Biochemist: Which surface does this 64-residue minibinder cover on 30S ribosomal protein S9 from Tremblaya princeps?

The target: MIGWRYGTGRRKRSVARVFLKAATCTAVIVNGMPLGLYFRTAAHAAHAVAPLHAAAVHAVVKANVQGGGVGGQAGAVRLGISRALACLYPGMRRTLASARLLTRDPREVERKKPGLRKARRRRQFSKR

The starting binder: QKIYGFEFKTVKLKSFSKKQQKLIKKVLKDFKKDFKNKKSFEISVYFPDTNRYYYVKFDKSDLQ

Predicted starting complex, target first:
Amino acid sequence: MIGWRYGTGRRKRSVARVFLKAATCTAVIVNGMPLGLYFRTAAHAAHAVAPLHAAAVHAVVKANVQGGGVGGQAGAVRLGISRALACLYPGMRRTLASARLLTRDPREVERKKPGLRKARRRRQFSKR
Amino acid sequence: QKIYGFEFKTVKLKSFSKKQQKLIKKVLKDFKKDFKNKKSFEISVYFPDTNRYYYVKFDKSDLQ
Repeated sequence: MIGWRYGTGRRKRSVARVFLKAATCTAVIVNGMPLGLYFRTAAHAAHAVAPLHAAAVHAVVKANVQGGGVGGQAGAVRLGISRALACLYPGMRRTLASARLLTRDPREVERKKPGLRKARRRRQFSKR
Repeated sequence: QKIYGFEFKTVKLKSFSKKQQKLIKKVLKDFKKDFKNKKSFEISVYFPDTNRYYYVKFDKSDLQ
């Protein structure tokens, strides 16, 4: 998929798979539904899309989320969006990290990794 | 921006200004597969001018 970036996020028992592409205006669906219709409250919807506003960018976002409760799902989507944005705009990583948008648990700062894309590196996204 | 709003009513694509319709139509291409087996489809769209998210409803004729 040309131009798309992929990010996963996990929060509690929730797992989100996020596909994100730079666009002329921001458009979002979650599990095939509008953002607010899925999350039902402005608070959860705003929580989920906070990274887009922290980065001040426009993007098309498609999130598939499952497991856990709605609060965990909003957090999972949020992390998935942050990670996909960091892939699309590497210079934005510091901004997203300083806003605590790139960590699953604020107490666990990213220490190493990488590269989980190959068998040896562990990025948040699959090796498969 | 830490303060942005959500409209909780569905708005048909044709109810937006012509400028806004053009912007929305540019991103509709990315939802073609998501819309594949539906008579109508809704997405959330954000416009910075109003600082709000809207529920935008469209149908297959809007994809032409």

Structural biologist: It covers an exposed strand edge and its surroundings. The binder's first strand pairs with target T26 and V28, while its helix lies over target I29, V60 and K62. Its N-terminal loop and second strand reach the helical patch around target L35, A46, V49 and H53. All structures and binding effects here are computed, not measured.

Biochemist: Each variant builds on the best design so far, the incumbent. What do the binder replacements T10I, I43V and Y55N do?

Structural biologist: The modelled interface improves, and this becomes the incumbent. Loop residue I10 reaches target L37, where threonine had no stable contact. In the first strand, V43 keeps target I29 and adds A27 and V28. N55 retains target P34 but gives up tyrosine's contact with G36 and backbone hydrogen bond to L37. Added nonpolar packing may explain the gain, though no replacement is isolated.

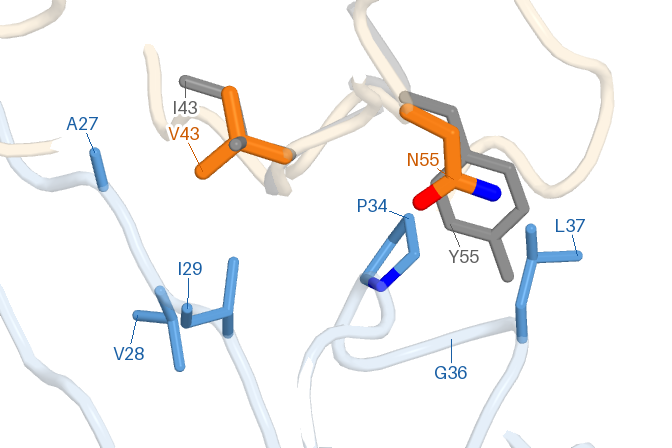
I43V and Y55N near target A27, V28, I29 and P34, with old side chains gray, new ones orange and target residues blue. The close-ups each come from a single predicted structure, whose polar contacts are dashed; the text goes by what most predictions agree on, which may be fewer bonds.

Biochemist: And F31W, E42V and F47Q?

Structural biologist: They come out behind in the prediction. On the helix, W31 keeps phenylalanine's partners and adds target W4 and V28, but binder D30 loses W4 and its backbone hydrogen bond to target K62. The larger ring may crowd its neighbor. V42 still meets target P34, and position 47 still only grazes target C25.

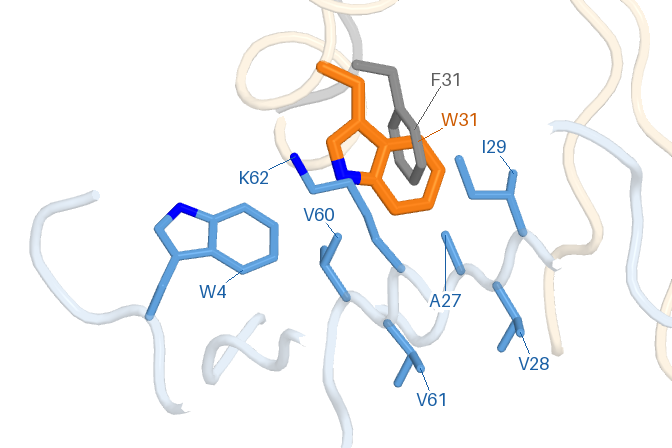
F31W among target W4, A27, I29, V60 and K62.

Biochemist: How about F8M with D34E?

Structural biologist: The pair is predicted to be harmless, without displacing the incumbent. In the loop, M8 keeps target G36 and trades T41 and A42 for R40. On the helix, E34 preserves the charge, the salt bridge to target K62 and the packing against I29.

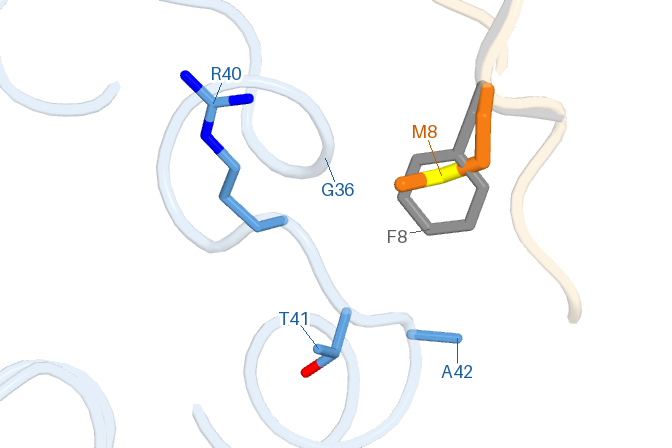
F8M beside target G36, R40, T41 and A42.

Biochemist: What follows from D30K, F31M and F47E?

Structural biologist: The modelled interface deteriorates. K30 hydrogen-bonds to the backbone of target A22, but forfeits aspartate's salt bridge to K21 and contacts with W4 and K62. M31 loses target A27, and E47 has no lasting partner. A positive charge near target lysines is a plausible cause.

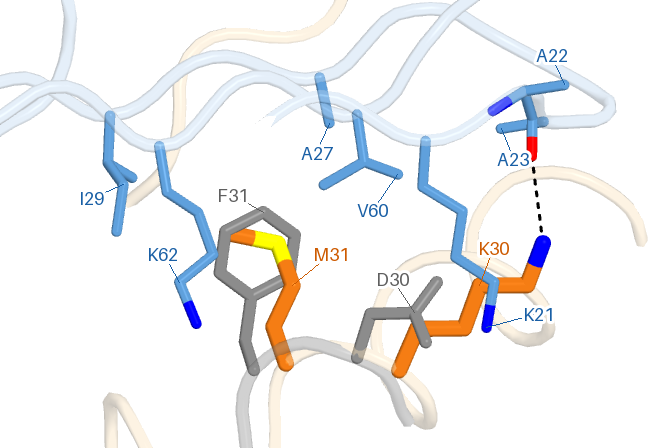
F31M and D30K near target K21, A22, A27 and K62.

Biochemist: And D34E with E42Q?

Structural biologist: The prediction comes out about level. E34 again pairs with target K62, and Q42 rests on target P34 as glutamate did, suggesting that this contact needs no charge.

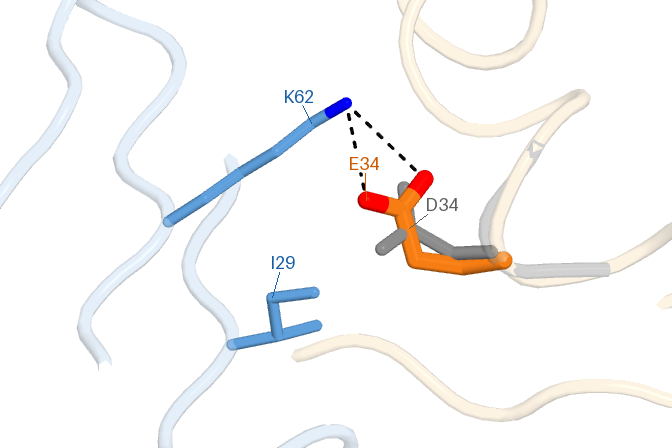
D34E beside target I29 and K62.

Biochemist: What about S44V and V45H, in the first strand?

Structural biologist: They are predicted to be very harmful. V44 keeps the backbone pairing with target V28, but loses packing on V28 and P34 and, lacking a hydroxyl, serine's hydrogen bond to the L35 backbone. H45 engages target C25 and T26, which valine only brushed, yet binder F41, P48 and Y53 all shed contacts. This stretch may have little room for altered side chains.

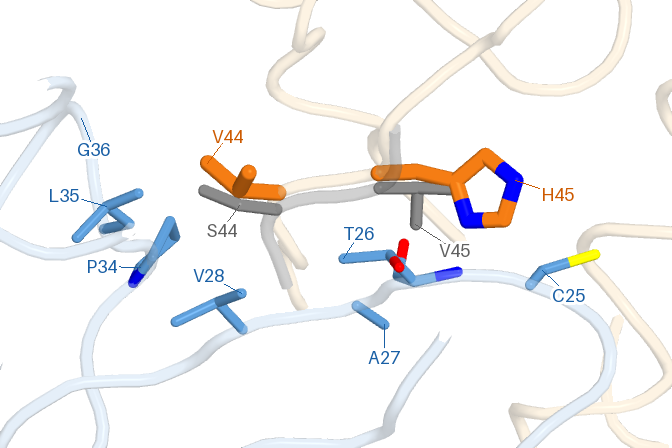
S44V and V45H along target C25, T26, V28 and L35.

Biochemist: How do F8H, V45P and Y53L fare?

Structural biologist: They come out far behind in the prediction. On the second strand, L53 keeps target L35 but loses V49 and both the packing and hydrogen bond to H53. H8 gives up phenylalanine's packing around target G36. P45 remains marginal in contact, though proline lacks an amide hydrogen and could disturb the strand.

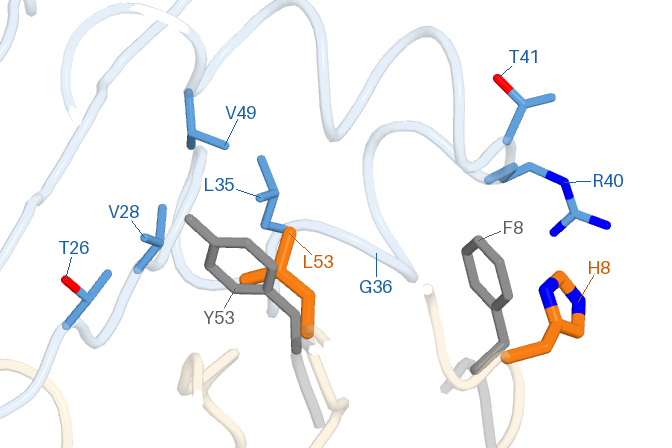
Y53L and F8H near target L35, G36, R40 and V49.

Biochemist: And Y4T, F8D and F31A?

Structural biologist: The modelled interface deteriorates sharply. In the loop, T4 loses tyrosine's hold on target A46, V49 and H53, while D8 merely skims target L37. A31 touches only target W4, vacating A27, I29, V60 and K62. Stripping nonpolar surface from both loop and helix probably costs too much.

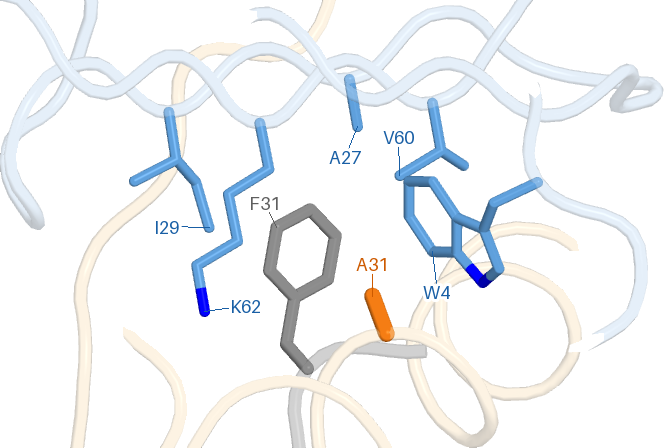
F31A facing target W4, A27, I29, V60 and K62.

Biochemist: What of F6N, D30E and F31K?

Structural biologist: That combination is predicted to be strongly harmful. Polar N6 abandons the patch of target L35, A42, A45 and A46, and binder Y4 loses contacts too. K31 meets only target W4 and V60, while E30 scarcely reaches target K21. Polar groups likely suit the former phenylalanine sites poorly.

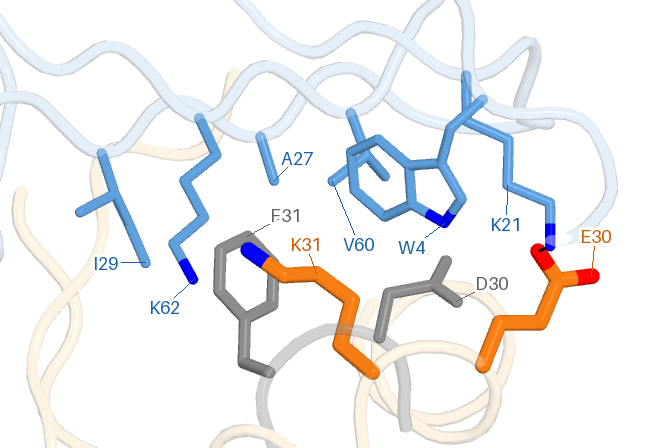
F31K and D30E near target W4, K21, V60 and K62.

Biochemist: And S44W with Y53F?

Structural biologist: This variant falls far behind in the prediction. W44 keeps the strand pairing and reaches target G36, but loses the hydrogen bond to L35. F53 touches target T26 and V49 while losing L35 and H53, and binder Y4 shifts away from target A46. Either missing hydroxyl, or tryptophan's bulk, could be responsible.

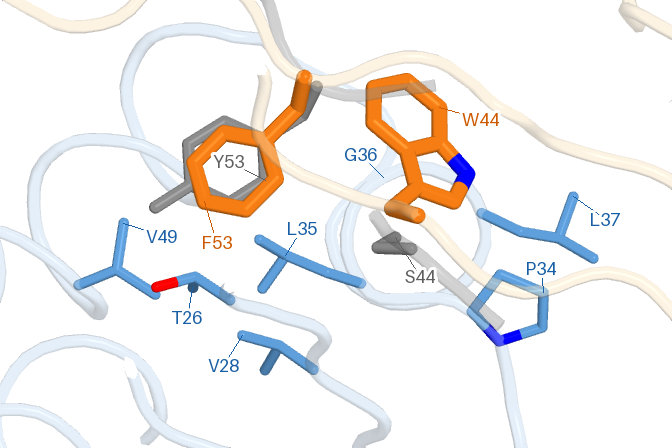
S44W and Y53F among target T26, V28, L35 and V49.

Biochemist: What happens with F6M and P48S?

Structural biologist: The modelled interface holds about steady. M6 covers the same target L35 and alanines as phenylalanine, so a nonpolar chain seems sufficient there. Loop residue S48 drops proline's contact with target H58 at no evident cost.

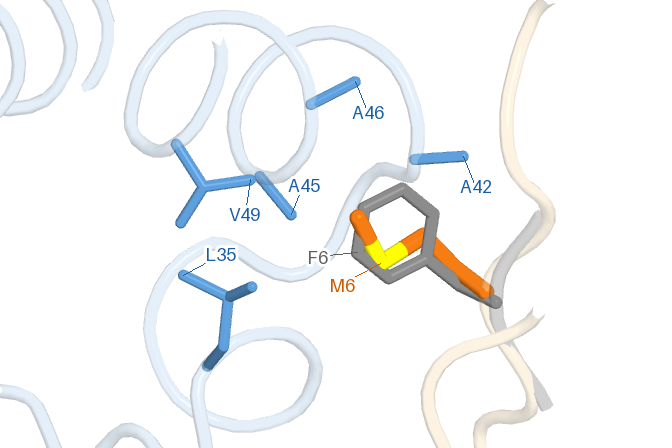
F6M against target L35, A42, A45 and A46.

Biochemist: And F31I with E42Q?

Structural biologist: They are predicted to be harmless. I31 keeps target I29 and K62 but loses A27 and V60, and Q42 stays on target P34. Binder V27 picks up target A27, perhaps compensating. Binder D30 loses the same contacts as it did beside W31, so that loss alone cannot explain the earlier setback.

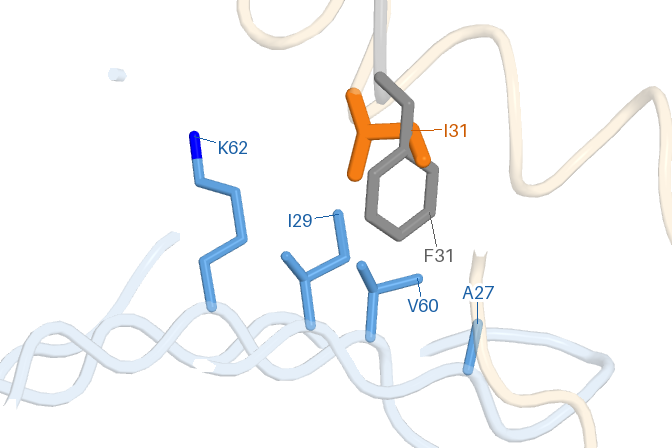
F31I near target A27, I29, V60 and K62.

Biochemist: How about D30E and Y46F?

Structural biologist: The variant comes out roughly even in the prediction. E30 retains the salt bridge to target K21 and extends to V60. F46 loses target H58 but still pairs with T26, a backbone interaction that needs no hydroxyl.

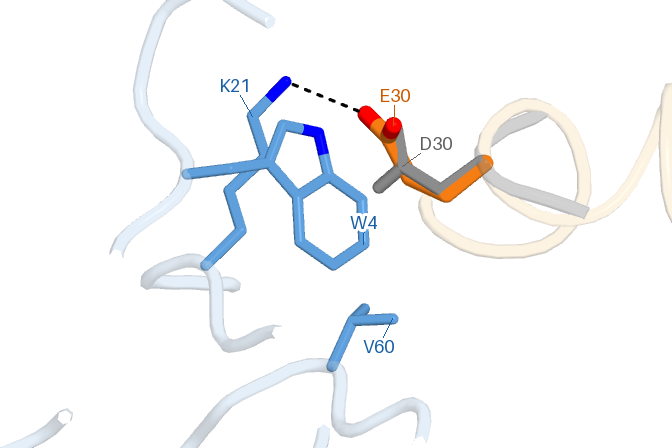
D30E beside target W4, K21 and V60.

Biochemist: What do Y4P and F8M do?

Structural biologist: They are predicted to be helpful, and both pass into the new incumbent. P4 keeps packing on target A46 and H53, losing V49 and the hydrogen bond to A46. M8 keeps only target G36. Elsewhere, binder D30, Y53 and N55 gain packing on target K21, T26 and L37, respectively. The loop's reduced contacts don't explain the improvement. Proline might steady the loop, but its effect is not isolated.

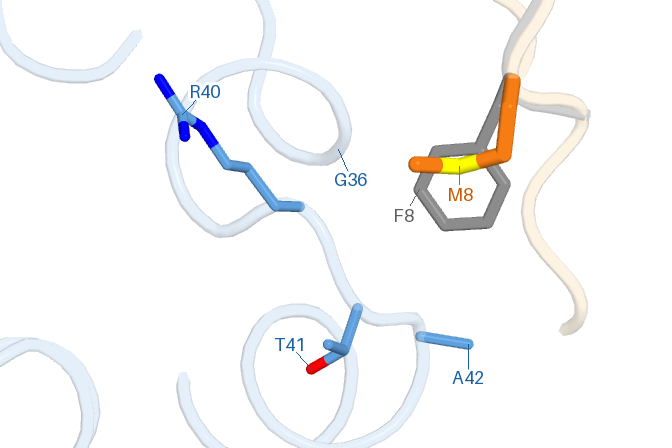
F8M near target G36, R40, T41 and A42.

Biochemist: And G5S, D30E and E42L?

Structural biologist: The modelled interface neither improves nor deteriorates appreciably. Loop residue S5, like glycine, has no persistent partner. E30 adds target V60 and L42 keeps target P34, while binder P4 slips off target A46.

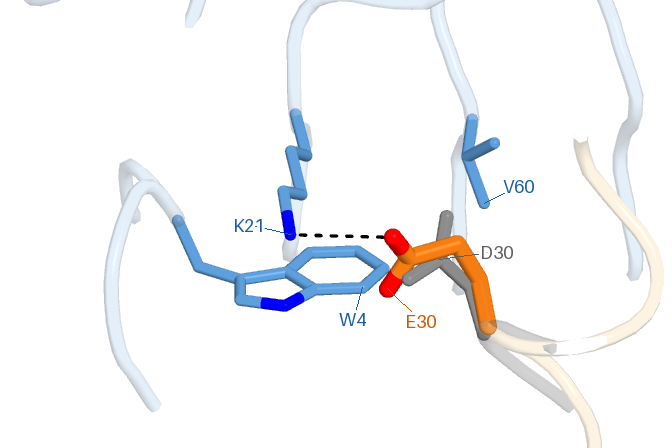
D30E with target W4, K21 and V60.

Biochemist: What about I3V, F31Y and E42K?

Structural biologist: These are predicted to be harmless, with no clear gain. Y31 keeps phenylalanine's packing and adds hydrogen bonds to the target backbone at A27, V28 and V61, which may only repay the cost of burying a hydroxyl. V3 remains at the fringe of target A46, and K42 meets target P34 despite the reversed charge.

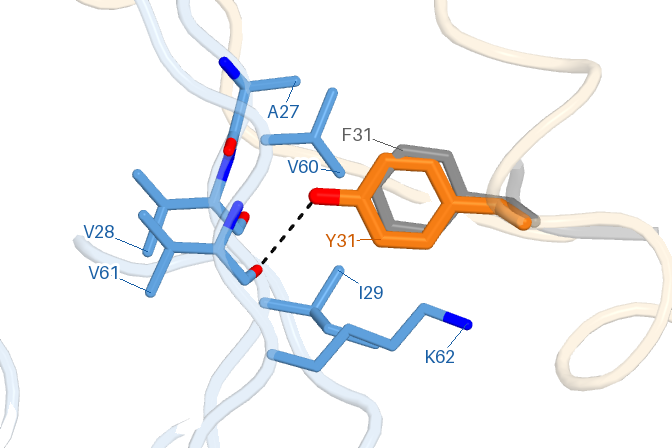
F31Y among target A27, V28, I29 and V61.

Biochemist: How do I10H, D34N and Y53I turn out?

Structural biologist: The modelled interface deteriorates greatly. I53 retains only target L35, losing T26, V49 and H53, and binder P4 and F6 lose contacts as well. N34 reduces the salt bridge with target K62 to a hydrogen bond, while H10 still touches target L37. Every variant lacking binder Y53 fares badly, which implicates the tyrosine, although other replacements always accompany its loss.

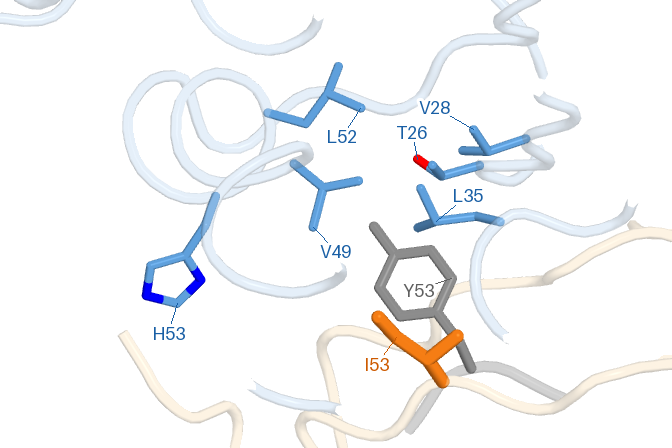
Y53I near target T26, L35, V49 and H53.

Biochemist: And D30E with E42L?

Structural biologist: They come out about level with the incumbent in the prediction. E30 again keeps its salt bridge to target K21 and adds V60, and L42 sits on target P34. The result resembles the variant that also carried G5S, suggesting that serine made little difference.

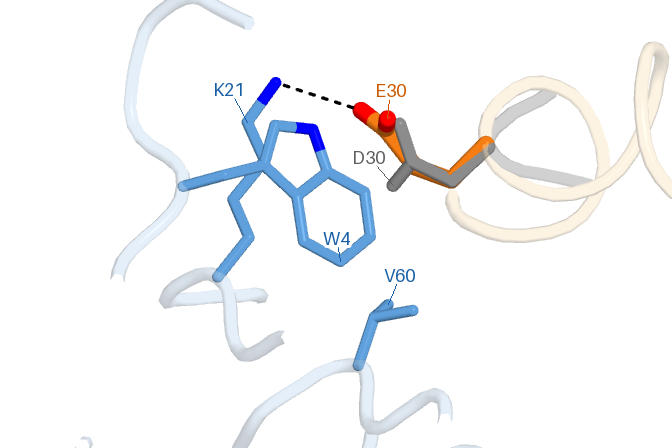
D30E alongside target W4, K21 and V60.

Biochemist: Which design is best overall?

Structural biologist: The one carrying Y4P, F8M, T10I, I43V and Y55N. It comes out ahead of the start in the prediction, with a confidently modelled interface.

Its sequence: QKIPGFEMKIVKLKSFSKKQQKLIKKVLKDFKKDFKNKKSFEVSVYFPDTNRYYNVKFDKSDLQ

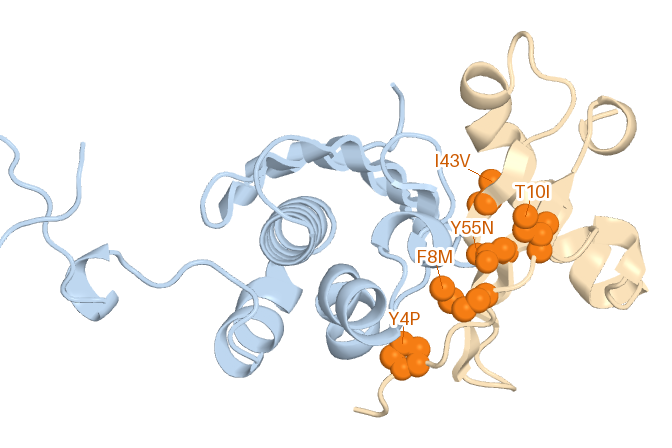
The whole final complex, with the target pale blue, the binder pale orange and side chains that differ from the start as orange spheres.

Biochemist: So what does this target want from a binder?

Structural biologist: The predictions favor strand pairing through binder positions 44 and 46, with serine at 44 bonding to the target L35 backbone and tyrosine at 53 reaching target V49 and H53. They favor phenylalanine or methionine at binder 6 and 8, and phenylalanine, tyrosine or isoleucine at 31, over target I29. Acidic residues, short or long, suit binder 30 and 34, opposite target K21 and K62. Proline at 4, isoleucine at 10, valine at 43 and asparagine at 55 belong to the favored combinations, while 42 tolerates varied chemistry.

Judging from variants with several replacements each, the predictions argue against strongly polar residues at binder 6 and 8, alanine or lysine at 31, reversing the charge at 30, and replacing S44, V45 or Y53. Extra contacts alone do not ensure better predicted binding.